The starting design, a minibinder of 83 residues in three helices, had no settled position on its target, the YgiT-type zinc finger protein from a Spirochaetales bacterium. All structures and binding effects described here were computed, not observed in an experiment.

Target sequence: MDRPICSYCGKDSVSIEVKDMVLSEPYGGTATVKIKDKVCTHCGFVENDDDNDLVIQEGLTALKRTSMVKMIEALNSMGYTTAAMERALELPARTLARWKNEQSISPSAAGVALMRIIRTFPWILAVADSQFDPEVARITLLQQIEHEFRNLD

Starting design: DDEELQDLIMELLFLLRALKRAPKKERKYIKKRIIEVIDESLDILEEQLEEADEDDDDDDEDKRSAIKIMIAILKIIKGFAEQ

Predicted complex (target, then binder):
Amino acid sequence: MDRPICSYCGKDSVSIEVKDMVLSEPYGGTATVKIKDKVCTHCGFVENDDDNDLVIQEGLTALKRTSMVKMIEALNSMGYTTAAMERALELPARTLARWKNEQSISPSAAGVALMRIIRTFPWILAVADSQFDPEVARITLLQQIEHEFRNLD
Amino acid sequence: DDEELQDLIMELLFLLRALKRAPKKERKYIKKRIIEVIDESLDILEEQLEEADEDDDDDDEDKRSAIKIMIAILKIIKGFAEQ
Repeated sequence: MDRPICSYCGKDSVSIEVKDMVLSEPYGGTATVKIKDKVCTHCGFVENDDDNDLVIQEGLTALKRTSMVKMIEALNSMGYTTAAMERALELPARTLARWKNEQSISPSAAGVALMRIIRTFPWILAVADSQFDPEVARITLLQQIEHEFRNLD
Repeated sequence: DDEELQDLIMELLFLLRALKRAPKKERKYIKKRIIEVIDESLDILEEQLEEADEDDDDDDEDKRSAIKIMIAILKIIKGFAEQ
């Protein structure tokens, strides 16, 4: 077996050690990826394998897609259809369907942030459906006062 | 950028939950931070909206719509925090 050269001591004594790394994402849960440490068996020097960044980024990308799907499914379970949310938010037709599908283009940071807010405070959809009428917003917030927001003084 | 916006929005959500549970004495300080976070987020979103208006991609239509809705939501929340 050919062993890589240790960048610290220069000997051909580097071995690959696989470790688990846990990734997490809001509303997406966790995922475990396998990363590699290059460990010199002569001097003990440890360095990251060159591919670790790619593995981590691919894992995070997958977890963010899982998070988006889970957020939309949770809102569906609460009774908000995908089409109704698209109409209330004035998103182009099928936007949420595209964000939910694994083959769709990844949502922008603004799209992810939007869905995190909606998932956290679903009552915002009623406000959005009114095209953000301030009086509807005030009334809706008062209805949520015990659960979602501070008292309106 | 995208990572900065996501961090700001996560902080906003934390602050909104904290405000709900805070004693009245602490609410003033939490509201002040909420306003600061929203203002920073709005600056990023408004810059991103200008960039999206210059492109003719279908993905940019979805992005532009999401940005506009986020701006509207943040302005509503800011109005409540200022009261």

Each step edited the best design so far, called the incumbent, and was compared with it.

## Step 1: Q6->E

The binder's Q6, in helix 1, had no contacts to assign, since the starting design lacked a reliable placement. The Q6->E variant was predicted to bind more tightly and became the incumbent. E6 formed salt bridges with the target's K64 and R116 and rested against A109. Trading an amide for a similarly sized carboxylate probably gave the helix an anchor at this positive patch.

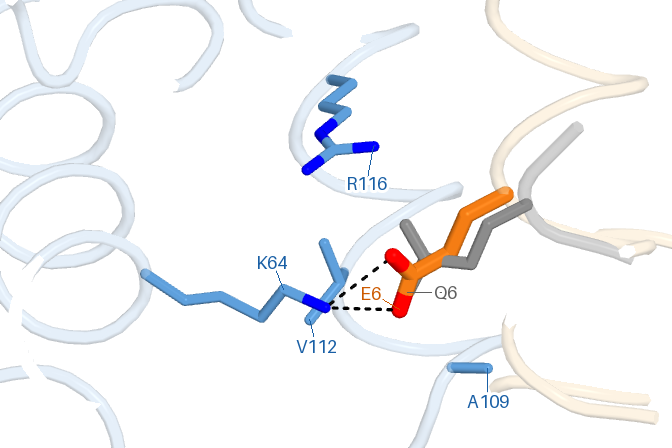
Q6->E, with the old side chain in gray, the new one in orange, and the target's K64, A109, V112 and R116 in blue. The close-ups each come from a single predicted structure, whose polar contacts are dashed; the text follows the consensus of the predictions, so the two can differ.

## Step 2: L13->N

Further along helix 1, the binder's L13 lay against the target's R116, I117, T120 and F121. Asparagine here sharply lowered predicted affinity, and the binder lost its defined placement. A small polar amide was probably a poor substitute on this largely nonpolar surface.

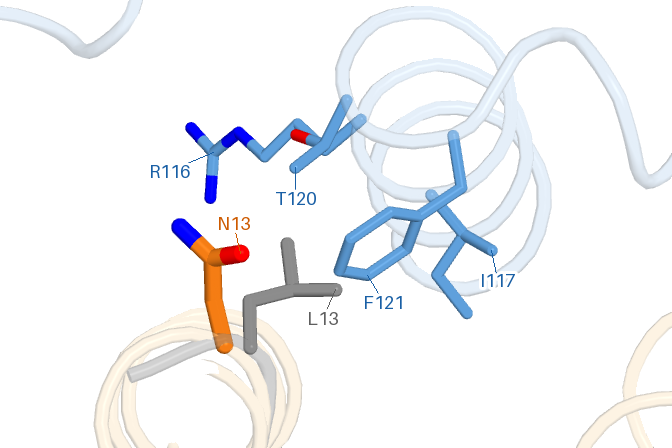
L13->N laid onto the earlier design's pose, beside the target's R116, I117, T120 and F121.

## Step 3: K24->H/M70->F

The binder's K24, in helix 2, had no consistent partner, while M70, in helix 3, touched the target's A113, L114 and I117. By the model's reckoning, the double variant was a far weaker binder, with no dependable pose. A rigid ring may not have fitted where flexible methionine did, but the two edits were never separated.

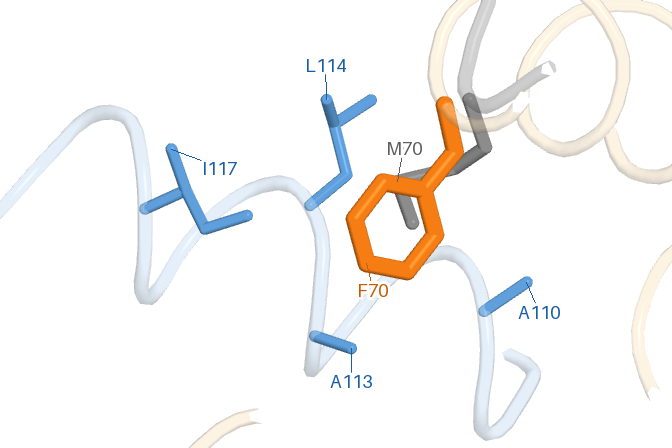
M70->F near the target's A110, A113, L114 and I117.

## Step 4: A66->K

The binder's A66, in helix 3, sat against the target's A110. Introducing lysine impaired predicted binding. The binder adopted a different pose, in which K66 formed a salt bridge with the target's D133 and touched E135 and I139. The long side chain probably lacked room at the original site, and the new charge pair did not make up for the move.

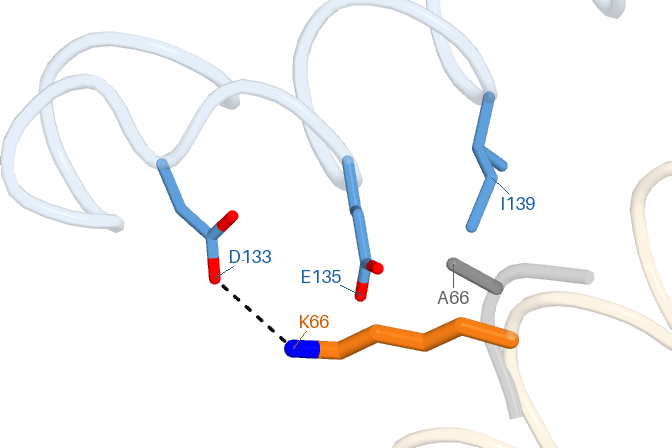
A66->K with the old binder laid onto the new pose, near the target's D133, E135 and I139.

## Step 5: E6->Q/D62->S

The binder's E6 bridged the target's K64 and R116. D62, in helix 3, lay against the target's T95, hydrogen-bonded to it and paired with R98. The doubly edited form performed worse than the incumbent in prediction and could not be placed with confidence. Both edits removed an acid facing positive charge, but undoing step 1 might alone explain the loss, so the value of D62 remained uncertain.

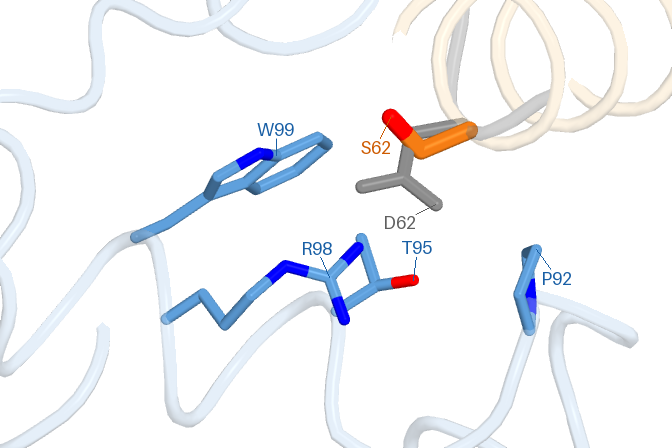
D62->S near the target's P92, T95, R98 and W99.

## Step 6: S65->V

The binder's S65, in helix 3, touched L91 and P92 in a target loop. Judged against the incumbent, valine diminished predicted binding and left the pose unresolved. Although those neighbours are nonpolar, a branched side chain may have crowded them, and valine is also a modest helix former.

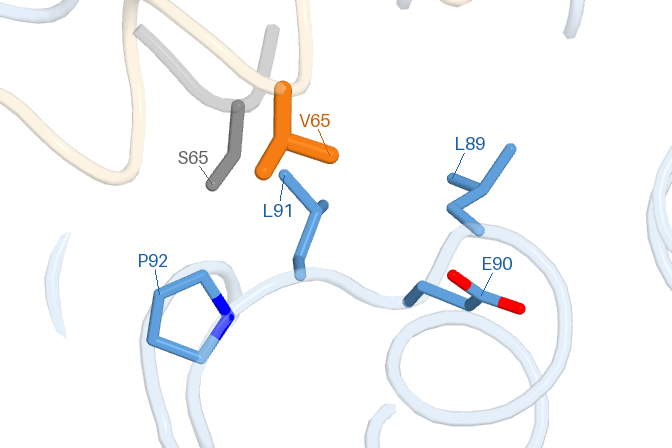
S65->V beside the target's L89, E90, L91 and P92.

## Step 7: E61->Y

A turn earlier, the binder's E61 leaned on the target's P92. The E61->Y variant was predicted to bind less tightly, and no convincing pose emerged. Aromatic rings often stack well on proline, so the old contact alone did not explain this result.

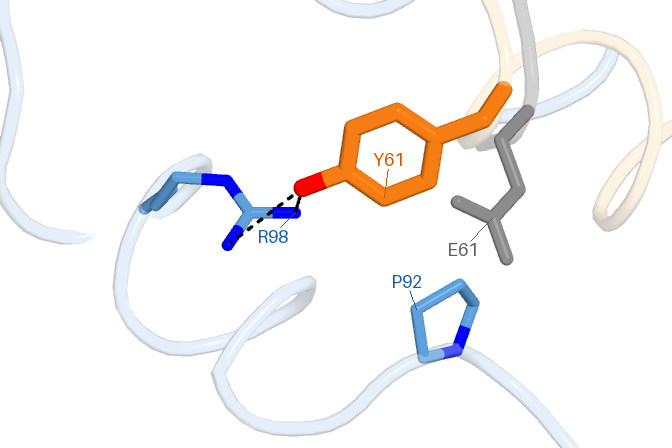
E61->Y near the target's P92 and R98.

## Step 8: L13->I

The binder's L13, set against the target's R116, I117, T120 and F121, was now exchanged for its isomer. This raised predicted affinity greatly, and the variant became the incumbent, carrying E6 and I13. The partners stayed the same, so their identity could not explain the gain. Read with step 2, it suggested that the site rewarded a nonpolar side chain and that isoleucine's branching fitted it better.

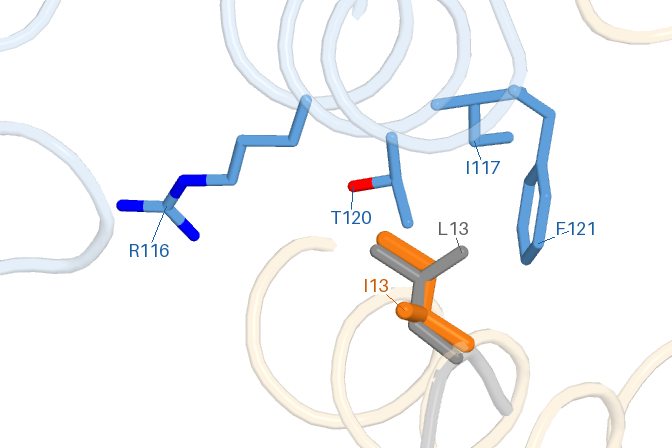
L13->I against the target's R116, I117, T120 and F121.

## Step 9: K20->E

The binder's K20, late in helix 1, only grazed the target's E148. The model rated the charge-reversed variant about as good a binder as the incumbent, which stayed. E20 put a negative charge near E148, but long side chains at an interface's edge can turn toward water, which may have softened the repulsion.

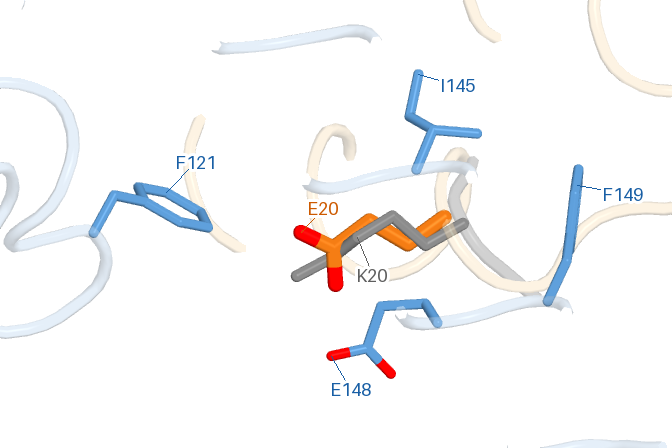
K20->E near the target's F121, I145, E148 and F149.

## Step 10: E6->D

The binder's E6 paired with the target's K64 and R116 and touched A109. Shortening it by one carbon severely impaired predicted binding. D6 kept the salt bridges but left A109 and lay close to the target's acidic E25. The binder's L5 also lost the target's A110, and I13 lost I117. Charge was apparently not enough: glutamate's reach probably let the bridges form without disturbing the helix's packing.

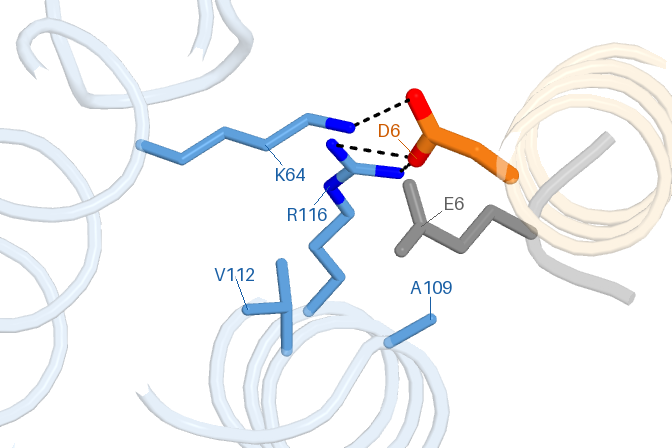
E6->D beside the target's K64, A109, V112 and R116.

## Step 11: I9->H/R21->L

In helix 1, the binder's I9 nestled against the target's A113 and I117, while R21 had no lasting contact. This form performed far worse than the incumbent in the calculation and had no stable placement. A polar ring on a hydrophobic patch was the likelier cause, though neither edit was tried alone.

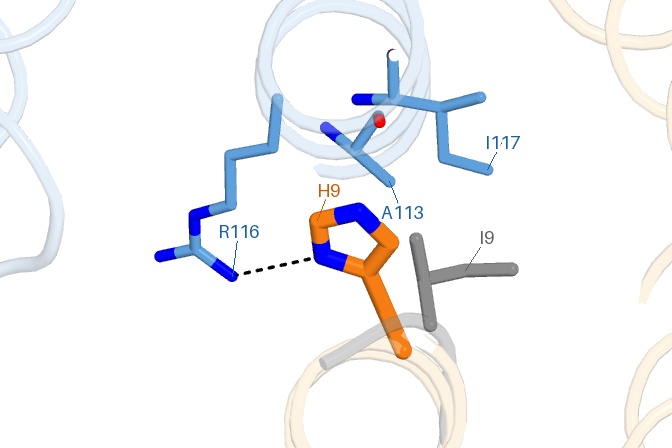
I9->H near the target's A113, R116 and I117.

## Step 12: M10->F/Q48->K

The binder's M10, in helix 1, lay against the target's P26 and R116, and Q48, in helix 2, just brushed A110. Relative to the incumbent, the pair greatly diminished predicted binding, and the pose became uncertain. Phenylalanine may have been too bulky beside R116, but a contribution from the added lysine could not be excluded.

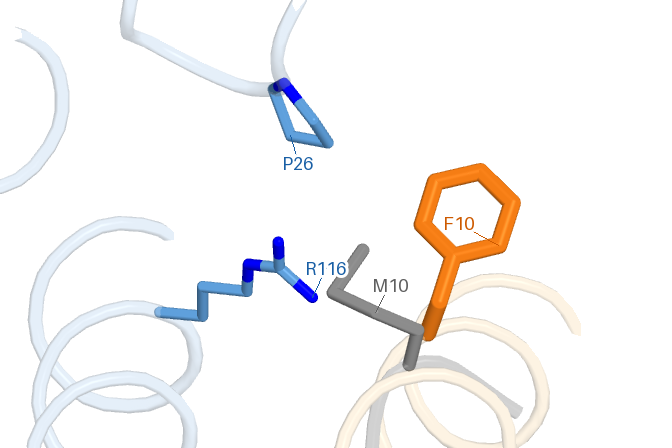
M10->F beside the target's P26 and R116.

## Step 13: E6->R/A72->L

These edits replaced the binder's E6, partner of the target's K64 and R116, and A72, which touched the target's F132 from helix 3. The variant was predicted to bind far less tightly, with no trustworthy pose. Arginine facing positive residues would be expected to repel them, consistent with the earlier preference for glutamate. The effect of L72 could not be read separately.

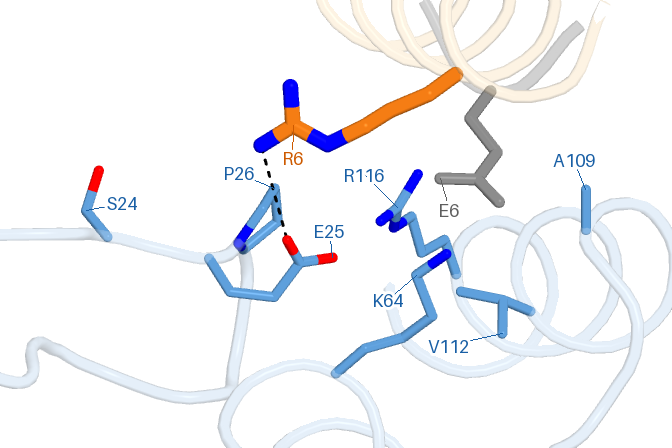
E6->R near the target's E25, P26, K64, A109 and R116.

## Step 14: R17->Q/I76->F

The binder's R17, in helix 1, skimmed the target's Y27 and T120, while I76, in helix 3, touched F132 and A137. Together the edits raised predicted affinity, and both joined E6 and I13 in the new incumbent. Q17 settled against the target's F121, and F76 kept the old contacts while reaching W123 and V127, although the binder's F80 lost the target's I145. The ring plausibly filled a hydrophobic hollow more completely, but the credit could not be divided between the edits.

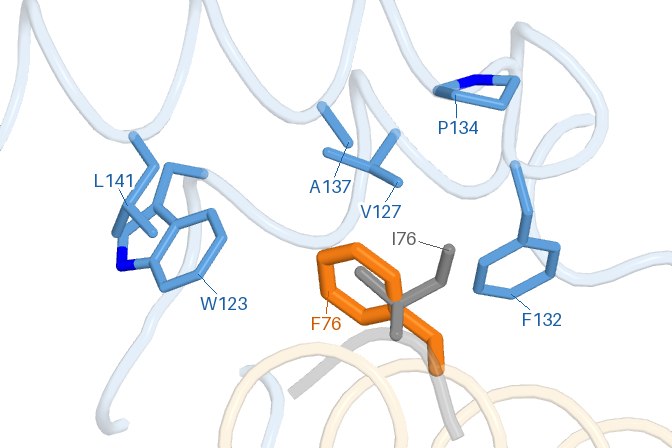
I76->F among the target's W123, V127, F132, A137 and L141.

## Step 15: A72->Q

The binder's A72 rested on the target's F132. In the model's estimate, the glutamine variant was about as good a binder as the incumbent, and it was not kept. Q72 still touched F132, suggesting room for a longer side chain. Elsewhere, the incumbent's salt bridge from binder K20 to target E148 disappeared at little apparent cost, echoing step 9.

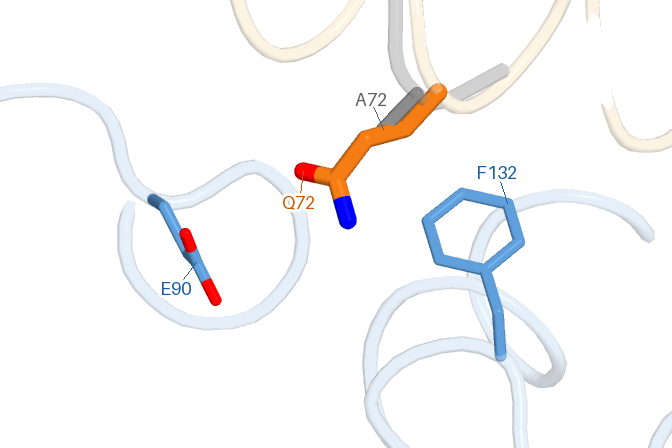
A72->Q beside the target's E90 and F132.

## Step 16: F76->Y

The binder's F76 sat among the target's W123, V127, F132 and A137. Adding a hydroxyl had no appreciable effect on predicted binding, so phenylalanine stayed. Y76 kept the same partners, implying that the shared ring did the packing and the hydroxyl was merely accommodated.

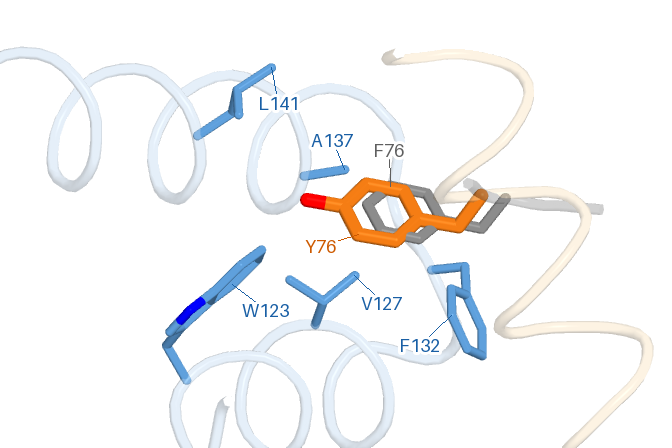
F76->Y among the target's W123, V127, F132, A137 and L141.

## Step 17: M10->E/L16->V

The binder's M10 touched the target's P26 and R116, and L16, also in helix 1, touched F121. The edited form was modelled as performing on a par with the incumbent and was set aside. E10 stayed against P26 and formed a salt bridge with R116, while V16 still reached F121. Either both edits were nearly neutral or their effects cancelled. With step 12, this hinted that position 10 suited flexible, unbranched side chains.

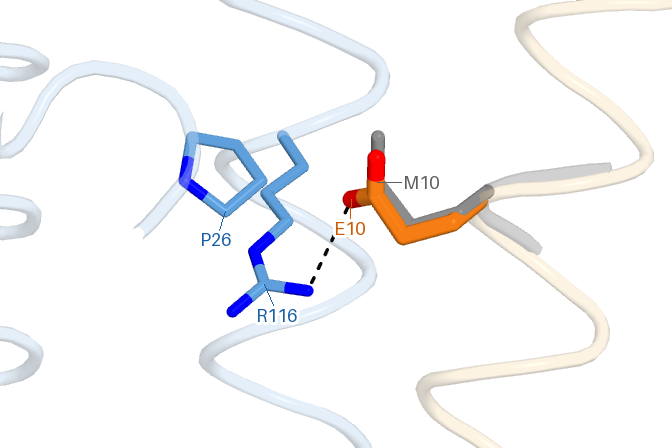
M10->E beside the target's P26 and R116.

## Step 18: L16->I

The binder's L16, lying against the target's F121, was next edited alone. Compared with the incumbent, isoleucine conferred essentially no change in predicted binding, and leucine was retained. I16 kept the F121 contact. Unlike position 13, this site seemed indifferent to branching, perhaps because it was less enclosed.

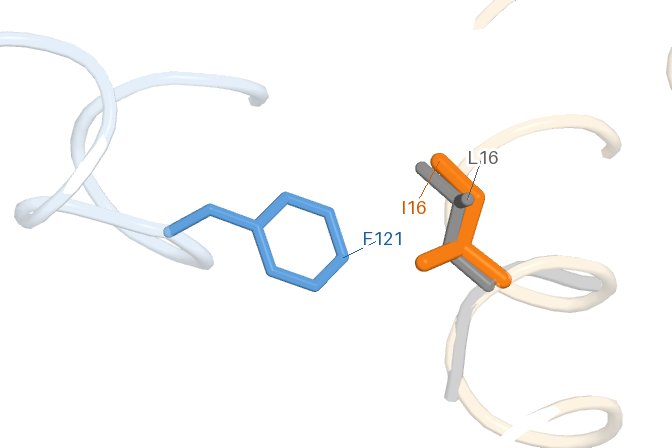
L16->I against the target's F121.

## Step 19: A66->K

The edit from step 4 was tried on the current incumbent, where the binder's A66 touched the target's W99 and A110. The variant was predicted to bind far less tightly. K66 kept W99 but lost A110. The binder's F76 gained the target's L141, but L5 lost A109, E61 lost P92, and E6 lost its salt bridge to R116. Such scattered changes suggested that lysine had levered the binder out of its seat, again pointing to limited space.

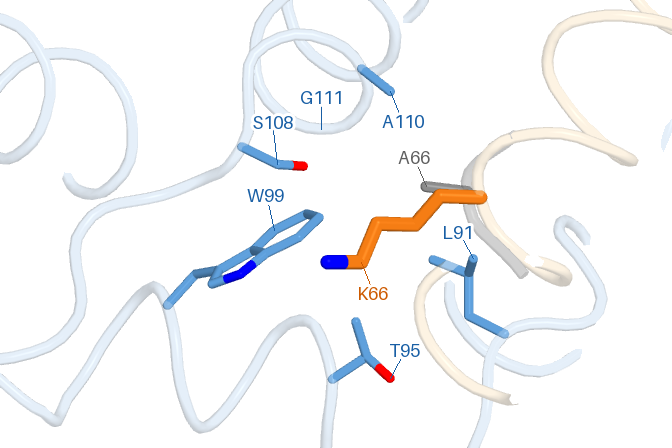
A66->K near the target's L91, T95, W99, S108, A110 and G111.

## The final design and what the target wants

The best design overall was the incumbent from step 14, carrying Q6->E/L13->I/R17->Q/I76->F. It was predicted to bind far better than the start, through a confidently modelled interface formed by helices 1 and 3.

Final design: DDEELEDLIMELIFLLQALKRAPKKERKYIKKRIIEVIDESLDILEEQLEEADEDDDDDDEDKRSAIKIMIAILKFIKGFAEQ

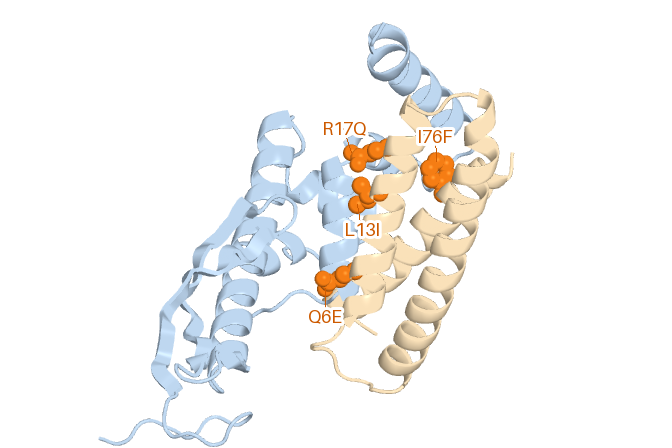
The final complex, with the target in pale blue, the binder in pale orange, and side chains that differ from the start as orange spheres.

On binder helix 1, the predictions favored glutamate at position 6, with the charge and length to meet the target's K64 and R116. They favored isoleucine at 13, against the target's R116, I117, T120 and F121. The binder's I9 and M70 covered the neighbouring surface around target A113 and I117 and seemed best left nonpolar and flexible or aliphatic, though both were changed only in paired edits.

On helix 3, the predictions favored small residues at 65 and 66, and glutamate over tyrosine at 61. An aromatic ring, phenylalanine or tyrosine, suited position 76 among the target's W123, V127, F132 and A137, although its advantage was never isolated from Q17. The binder's D62 met the target's T95 and R98, while the untested I69, I73 and F80 extended the hydrophobic face. Binder positions 16, 20 and 72 tolerated some substitutions without predicted gain.

The predictions argued against shortening, neutralizing or reversing the acid at binder position 6, putting polar groups on the hydrophobic patch, and adding bulk at 65 or 66. An extra salt bridge was no guarantee of improvement: the modelled interface favored charges that reached their partners while leaving the nonpolar packing intact.